The binder covers a surface made of helices and loops, with a little strand at the edge, on an HNH domain-containing protein from an unclassified Acidovorax (the sequence may be just one domain of it). The binder is a nanobody, numbered sequentially along its chain. All structures and binding effects here are computed predictions, and none is an experimental measurement.

Target sequence: MKKLASLRRKAFQAQNCRCFYCQLPMWDGDGEAEFVERYHLTVALARLLRATAEHLEARQDGGRDTAANIAAACFHCNSMRHKGRPRAAPSPVQYRNRVQARIAAGKWHPAIKHLQKADQAGIVS

Starting nanobody: QVQLVESGGGLVQAGGSLRLSCAASGFTVSTIDNYWYRQAPGKEREWVAAISTFRGSTEYADSVKGRFTISRDNAKNTVYLQMNSLKPEDTAVYYCYVFLIRNYWGQGTQVTVSA

In silico complex, binder last:
């Protein structure tokens, strides 16, 4: 019934509440308001950091809803994985490497500067 | 303060081995992904290896698969890169890296592999 949501929640916890791809903090369930307050975000930016279920191997390629195949990824990273190439998304490994390379070069997520501001104020736990 | 300090570099003959260490402070290595990068003279910095919080999975650049192993020791808050079967093309400054809302790089350790 809610197997995918349960798998997402388990992955979210195992990943210490951080996105599989960009490693920024995420929120899950009914945690939006606390997340907005904690990181001084707008609601729009916080929504980009909502945890989603990410299939490591797509269903069309034989991927199943299993703990081994489900990661937690923020809405932004999940959404961007499918942009630009309408016929196929890059593999999760290729995409994770691309995201990390862009982050290492100081780019990627719209929420990064706001999160950096909150981090300088000592809000990171 | 987040800090990363690499050690273990040096001069080694081709076919030899080295183990690099990255001692971390200001965060716990088990709570976030850890990476090794390298930069050879005249080249762009390139990714080498990652160890993920997701099931502890490891990933490697194709050029080092089967030869290099990333690992961590949570008690020492340290990440390692075991480098076996070294080749001259592995010569580079090796950096450990984390993204903890900000990019944090170590200062690097030189690895030189002689023919």
């Amino acid at each position: 019934m809610k197997k995918l949501a349960s798998l997402r929640r388990k992955a979210f916890q195992a990943q210490n509440c951080r996105c599989f791809y960009c490693q920024l903090p995420m929120w899950d369930g009914d945690g939006e308001a606390e997340f907005v307050e904690r990181y001084h975000l707008t609601v729009a930016l916080a929504r980009l950091l909502r945890a989603t279920a990410e299939h490591l191997e797509a269903r069309q390629d034989g991927g199943r809803d299993t703990a081994a195949n489900i990661a937690a990824a923020c809405f932004h990273c999940n959404s961007m994985r499918h942009k630009g190439r309408p016929r196929a998304a890059p593999s999760p490994v290729q995409y994770r490497n691309r995201v990390q390379a862009r982050i290492a070069a100081g780019k990627w997520h719209p929420a990064i500067k706001h999160l950096q501001k909150a981090d300088q104020a000592g809000i990171v736990s | 303060q987040v800090q990363l300090v690499e050690s273990g570099g040096g001069l080694v003959q081709a076919g030899g081995s080295l183990r690099l260490s990255c001692a971390a402070s200001g965060f716990t290595v088990s709570t976030i992904d850890n990476y090794w990068y390298r930069q050879a003279p005249g080249k762009e910095r390139e990714w080498v290896a990652a160890i993920s919080t997701f099931r502890g999975s490891t990933e490697y650049a194709d050029s080092v698969k089967g030869r290099f192993t990333i690992s961590r020791d949570n008690a020492k808050n340290t990440v390692y890169l075991q480098m076996n079967s070294l080749k001259p093309e592995d010569t580079a400054v090796y950096y450990c890296y984390v993204f903890l809302i900000r990019n944090y790089w170590g200062q690097g350790t030189q690895v030189t592999v002689s023919a």

At the outset, the nanobody's CDR1 lies against the target's Gln23, Arg96 and Gln100. CDR2 reaches the target's Phe20, Leu56, Val93 and Arg96, while CDR3 stretches across its Leu24, Pro25 and the helical residues from Ile103 to Gln120.

The first design has leucine in place of Asp33 in CDR1. The aspartate forms a salt bridge with the target's Arg96, rests on Gln23 and makes a backbone hydrogen bond to that glutamine. The modelled interface improves, and this becomes the best design so far. Leu33 lies against the target's Gln23, Arg96 and Gln100, while the binder's Tyr35 gains a hydrogen bond to Asn97. Arginine and glutamine have hydrocarbon stems behind their polar tips, and covering these may be worth more than a salt bridge that requires stripping water from a charge.

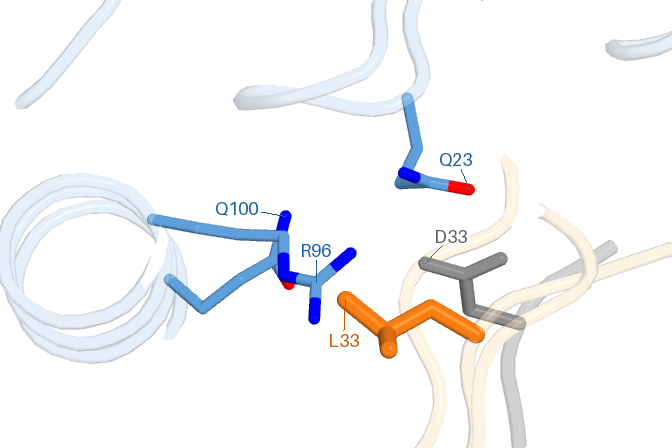
Leucine in place of Asp33 near the target's Gln23, Arg96 and Gln100, with the old side chain gray, the new one orange and target residues blue. Dashes in these pictures mark polar contacts in a single prediction; the discussion ignores those that don't recur across predictions.

Building on Leu33, the next design combines leucine in place of Tyr35 in CDR1 with phenylalanine in place of Ser52 in CDR2. The tyrosine touches the target's Asn97 and Gln100, hydrogen bonding to the former, while the serine only grazes Arg96. The pair is predicted to weaken binding and is dropped. Phe52 reaches the target's Gln15, Phe20 and Arg96, but Leu35 retains only Gln100. Losing the bond to Asn97 is a plausible cost, although the two mutations cannot be judged separately.

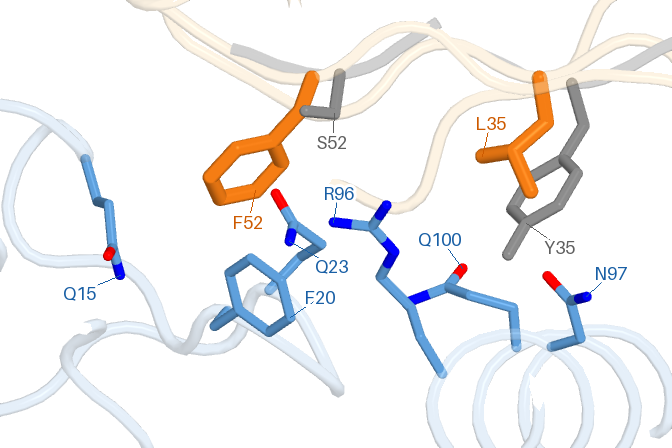
Leucine in place of Tyr35 and phenylalanine in place of Ser52, with the target's Gln15, Phe20, Arg96, Asn97 and Gln100.

In CDR3, another design puts glycine in place of Ile101, which nestles among the target's Pro25, Leu115, Gln116 and Asp119 and makes a backbone hydrogen bond to Gln116. It is a far poorer predicted binder than the best design so far. The model cannot place it reliably on the target. Glycine removes the hydrophobic side chain and makes the loop more flexible, and either effect could undo this part of the interface.

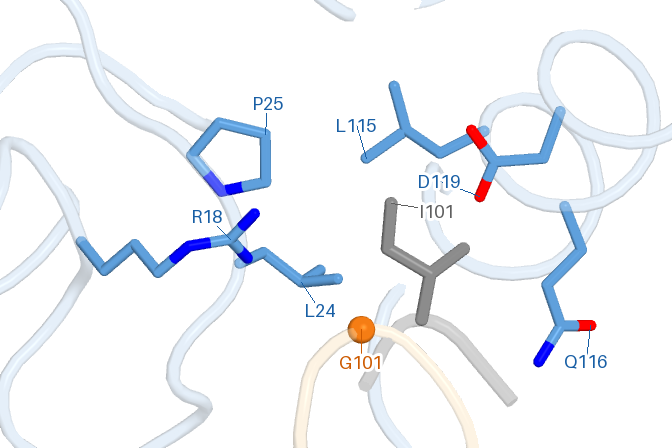
Glycine in place of Ile101, with the target's Pro25, Leu115, Gln116 and Asp119.

Next comes tryptophan in place of Tyr97, a CDR3 residue that sits against the target's Ala104. The modelled interface deteriorates sharply, so tyrosine stays. Trp97 touches the target's Gln100 and Ile103 as well as Ala104, but the binder's Asn103 loses its hydrogen bond to the Ala104 backbone, and contacts made by its Tyr35 and Phe54 slip too. The larger ring may be nudging the nanobody out of register.

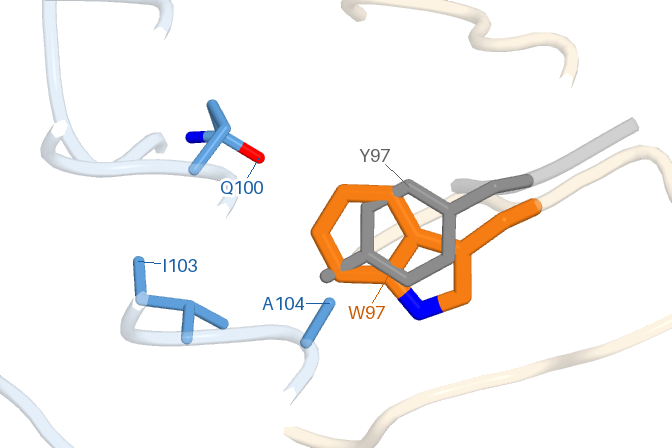
Tryptophan in place of Tyr97, with the target's Gln100, Ile103 and Ala104.

The following design has methionine in place of Phe99, whose ring meets a hydrophobic cluster formed by the target's Leu24, Ile103 and Ile112. By the model, it is less likely to bind than the best design so far. Met99 keeps those partners and adds Gln23, yet the binder's Leu33 loses the target's Gln100, and its Phe54 loses Ile70 and Ala71. A flexible chain probably seats CDR3 less firmly than a broad, rigid ring.

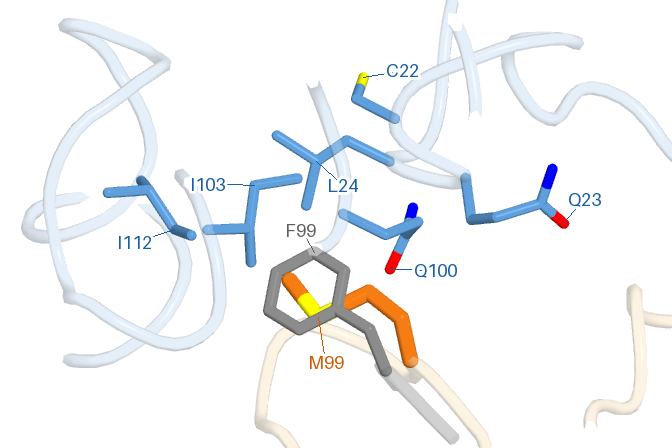
Methionine in place of Phe99, with the target's Gln23, Leu24, Ile103 and Ile112.

Over in CDR2, asparagine goes in place of Glu59, which leans on the target's Val93. This is predicted to stabilize the complex, and the design with Leu33 and Asn59 is now the best so far. Asn59 still touches Val93 and adds a hydrogen bond to the target's Arg96. A shorter, neutral amide may be easier to accommodate beside a valine than a carboxylate that has no salt bridge partner.

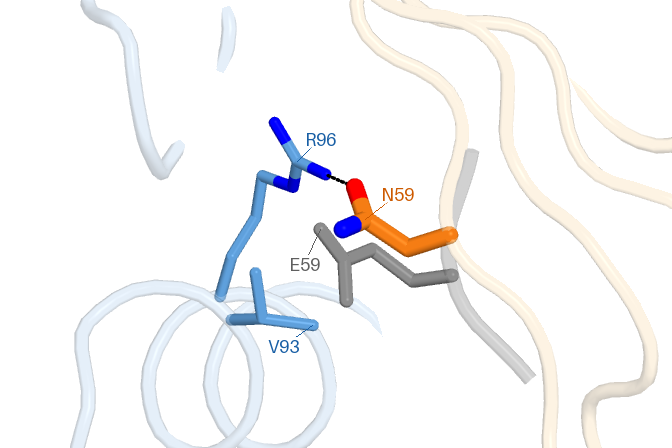
Asparagine in place of Glu59, with the target's Val93 and Arg96.

On that background, a design pairs glutamate in place of Ala50 in CDR2 with glycine in place of Arg102 in CDR3. The alanine just brushes the target's Arg96. The arginine lies along the target's Gln116, hydrogen bonds to its backbone and forms a salt bridge with Asp119. Together the mutations are predicted to weaken binding greatly, and neither is kept. No dependable bound arrangement emerges. Removing the arginine's polar links could explain this, but so could crowding a charge into the space of an alanine.

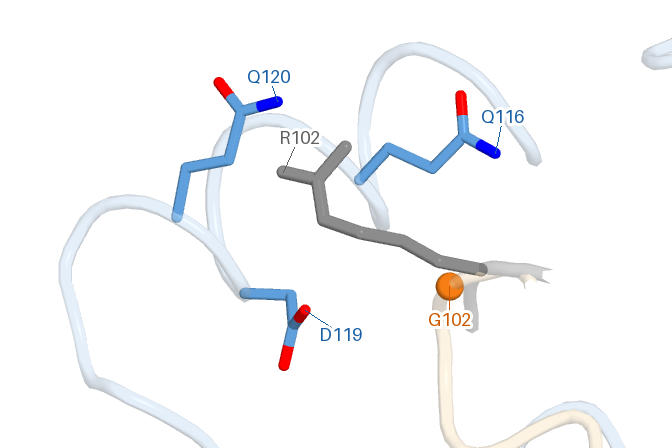
Glycine in place of Arg102, with the target's Gln116, Asp119 and Gln120.

Another design has tryptophan in place of Tyr35, which hydrogen bonds to the target's Asn97 and rests on Gln100. The result is much less likely to bind, by the model, than the best design so far. Trp35 spreads over the target's Arg96, Asn97 and Gln100 without making that hydrogen bond, and the binder's Leu33 loses both Gln100 and its backbone bond to Gln23. As with the earlier leucine, the tyrosine hydroxyl is missing, and here the added bulk may also disturb CDR1.

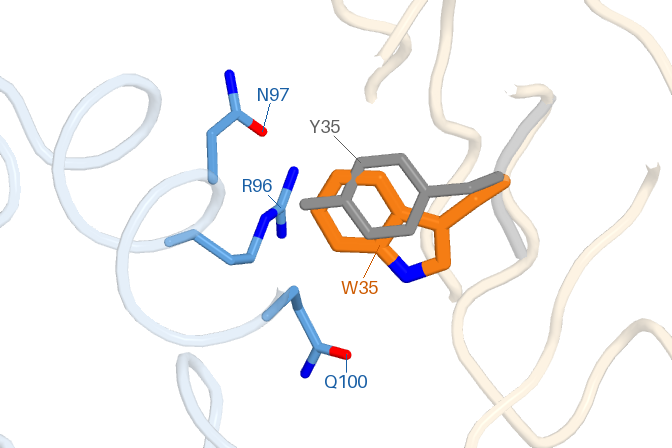
Tryptophan in place of Tyr35, with the target's Arg96, Asn97 and Gln100.

Then isoleucine is tried in place of Phe54 in CDR2. The phenylalanine occupies a nonpolar patch made of the target's Phe20, Leu56, Ala68, Ile70 and Ala71. This mutation is predicted to destabilize the complex severely and is discarded. Ile54 touches only the target's Gln15, and the binder's Asn59 loses its bond to Arg96. Being hydrophobic seems insufficient here, since a short, branched side chain apparently cannot reach across the patch as the ring does.

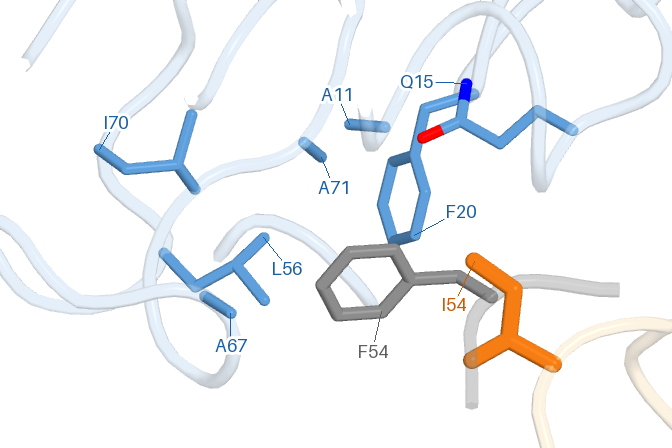
Isoleucine in place of Phe54, with the target's Gln15, Phe20, Leu56, Ile70 and Ala71.

Also in CDR2, a design carries tyrosine in place of Ser52 and glutamate in place of Ser57. Ser52 makes glancing contact with the target's Phe20 and Arg96, and Ser57 has no consistent partner. This is a better predicted binder and becomes the best design so far, retaining Leu33 and Asn59. Tyr52 settles against the target's Phe20 and Gln23, and Glu57 forms a salt bridge with Arg96, which Asn59 no longer bonds to. The binder's Phe54 shifts from the target's Leu56 and Ile70 toward Ala11, Ala14 and Gln15. Both the aromatic packing and the charge pairing could help, and neither can be credited alone.

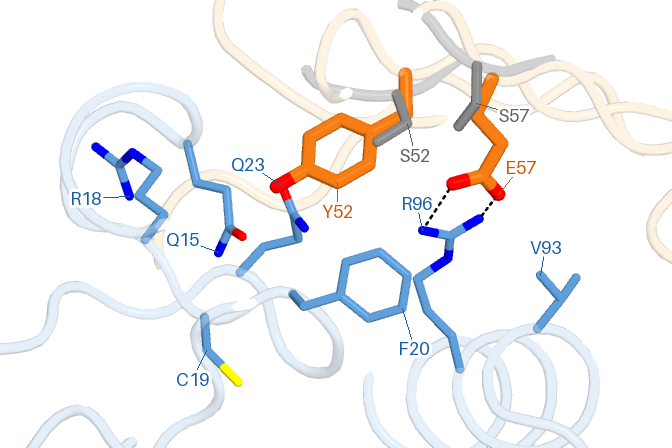
Tyrosine in place of Ser52 and glutamate in place of Ser57, with the target's Phe20, Gln23 and Arg96.

From there, the next design has phenylalanine in place of Tyr97, which still rests on the target's Ala104. The modelled interface deteriorates, and tyrosine is retained. Phe97 keeps the same contact, while farther away the binder's Thr31 stops packing against the target's Asn16 and its Phe54 leaves Ala14. The local contacts do not explain why the hydroxyl matters.

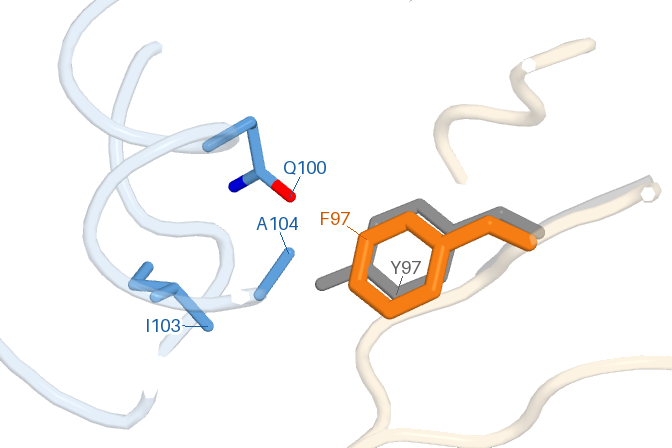
Phenylalanine in place of Tyr97, with the target's Gln100, Ile103 and Ala104.

In CDR1, arginine goes in place of Thr31, which touches the target's Asn16 and makes a backbone hydrogen bond to it. Compared with the best design so far, this is a poorer predicted binder. Arg31 also touches and hydrogen bonds to Asn16, but the binder's Leu33 loses its backbone bond to the target's Gln23. The long side chain may shift the loop without finding a new partner to compensate.

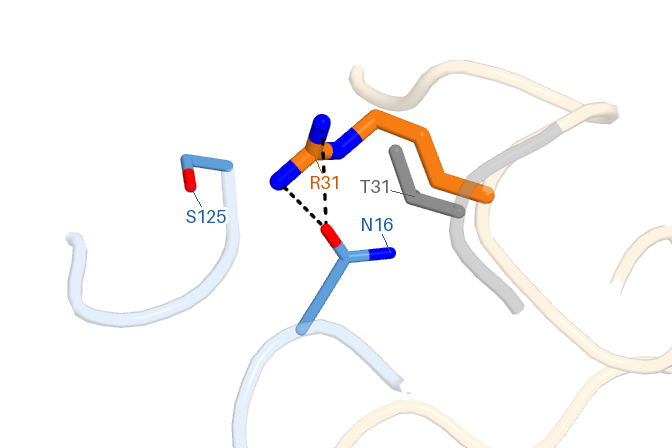
Arginine in place of Thr31, with the target's Asn16 and Ser125.

A further design has leucine in place of Arg102, the residue that bonds to the target's Gln116 backbone and pairs with Asp119. The mutation is predicted to weaken binding drastically and is not carried forward. The model finds no convincing way to dock it. With only this position changed, the result points to the arginine itself, probably because leucine can supply neither its charge nor its side-chain hydrogen bonds.

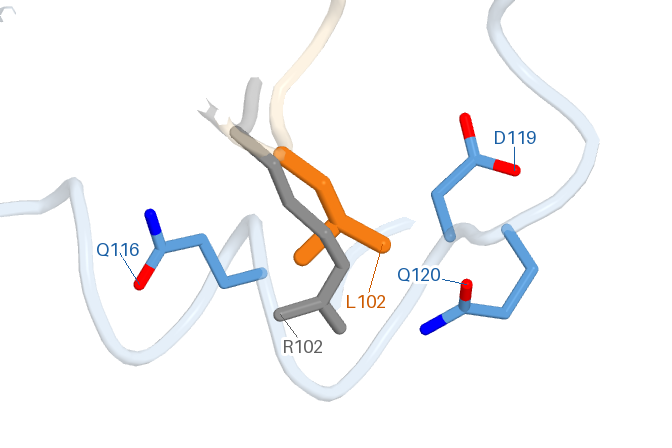
Leucine in place of Arg102, with the target's Gln116, Asp119 and Gln120.

Next, alanine in place of Leu33 is combined with aspartate in place of Arg102. The leucine covers the target's Gln23, Arg96 and Gln100, and the arginine engages Gln116 and Asp119. By the model, this design is far less likely to bind than the best so far. Ala33 keeps only Gln23, Asp102 hardly reaches the target's Gln116 and Gln120, and the binder's Tyr35 loses its bond to Asn97. Reduced packing and a negative charge near Asp119 may both contribute, in unknown proportions.

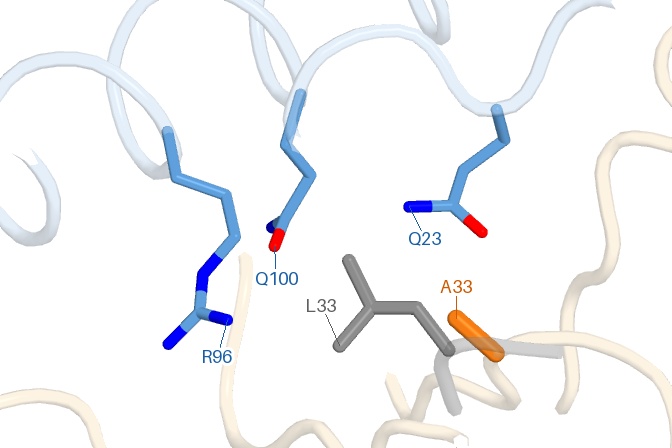
Alanine in place of Leu33, with the target's Gln23, Arg96 and Gln100.

Another design puts leucine in place of Phe99, against the target's Leu24, Ile103 and Ile112. The modelled interface deteriorates badly, so phenylalanine stays. No trustworthy placement is found for this nanobody. Taken with the methionine result, this suggests that the cluster needs the size and flat shape of the ring.

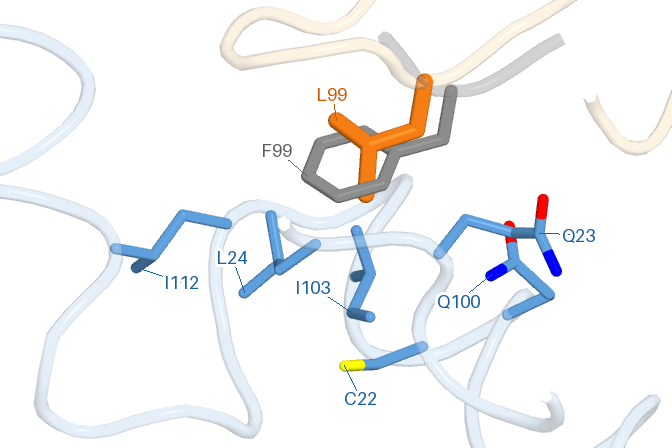
Leucine in place of Phe99, with the target's Leu24, Ile103 and Ile112.

Then comes tryptophan in place of Leu33, which lies across the target's Gln23, Arg96 and Gln100. It makes a much poorer predicted binder than the best design so far. Trp33 keeps Gln23 and Arg96 but trades Gln100 for the target's Phe20 and Tyr21. Meanwhile the binder's Tyr52 loses Phe20, and its Tyr35 loses the bond to Asn97. The large ring probably competes for space that its neighbors already use well.

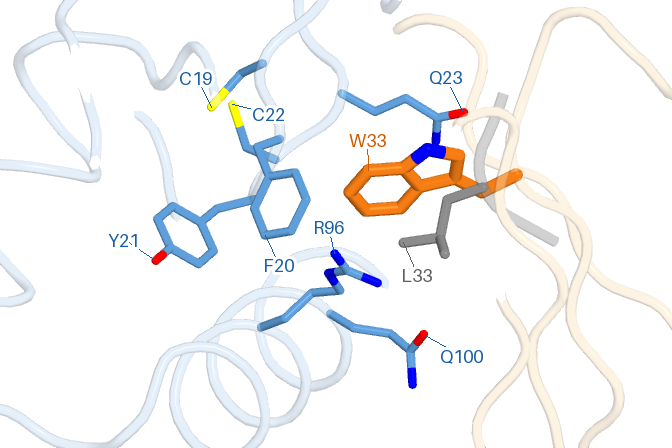
Tryptophan in place of Leu33, with the target's Phe20, Tyr21, Gln23, Arg96 and Gln100.

In CDR3, a design has glutamine in place of both Ile101 and Arg102. The isoleucine touches the target's Pro25, Leu115, Gln116 and Asp119, and the arginine bonds to Gln116 and Asp119. The pair is predicted to destabilize the complex greatly and is dropped. The model settles on no reliable binding position. Glutamine offers neither a nonpolar tip nor a positive charge, and the earlier single mutations suggest that either loss could be enough.

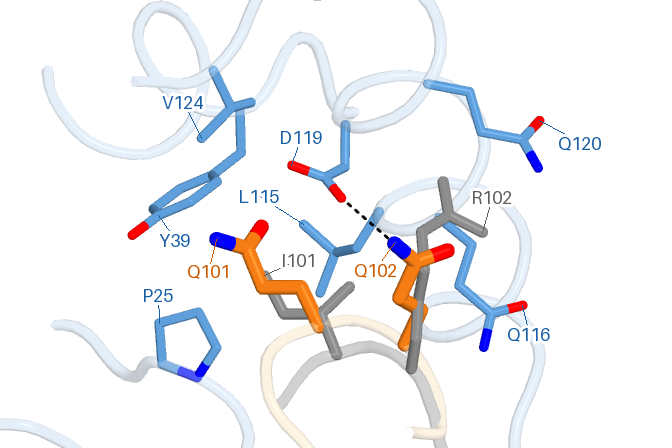
Glutamine in place of Ile101 and Arg102, with the target's Pro25, Leu115, Gln116 and Asp119.

The best design overall therefore carries Leu33, Tyr52, Glu57 and Asn59. It is a far better predicted binder than the starting nanobody, and the model is confident about its interface.

Final nanobody: QVQLVESGGGLVQAGGSLRLSCAASGFTVSTILNYWYRQAPGKEREWVAAIYTFRGETNYADSVKGRFTISRDNAKNTVYLQMNSLKPEDTAVYYCYVFLIRNYWGQGTQVTVSA

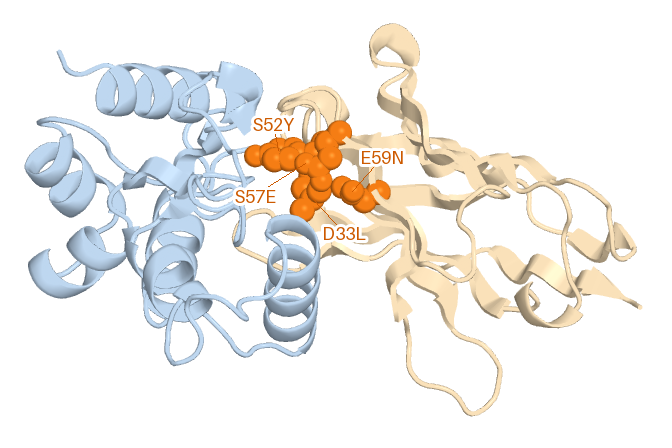
The whole final complex, with the target pale blue, the binder pale orange and side chains that differ from the start shown as orange spheres.

For this target, the predictions favor keeping the CDR3 anchors: Phe99 on the target's Leu24, Ile103 and Ile112, hydrophobic Ile101 against Pro25 and Leu115, and positively charged Arg102 at Gln116 and Asp119. Beside the target's Ala104, tyrosine is preferred at binder position 97. In CDR1, they favor small Thr31 at the target's Asn16, a medium-sized hydrophobic residue at 33 over Gln23, Arg96 and Gln100, and Tyr35 bonding to Asn97. In CDR2, they favor an aromatic ring at 54 by the target's Phe20, a neutral amide at 59 by Val93, and Tyr52 together with Glu57, the latter pairing with Arg96.

The predictions argue against replacing the binder's rings at 54 and 99 with aliphatic chains, stripping the side chain from 101 or the positive charge from 102, and forcing tryptophan into 33, 35 or 97. Each of those tryptophans touches more of the target while its neighbors lose contacts, so judge a mutation by what happens across the whole interface.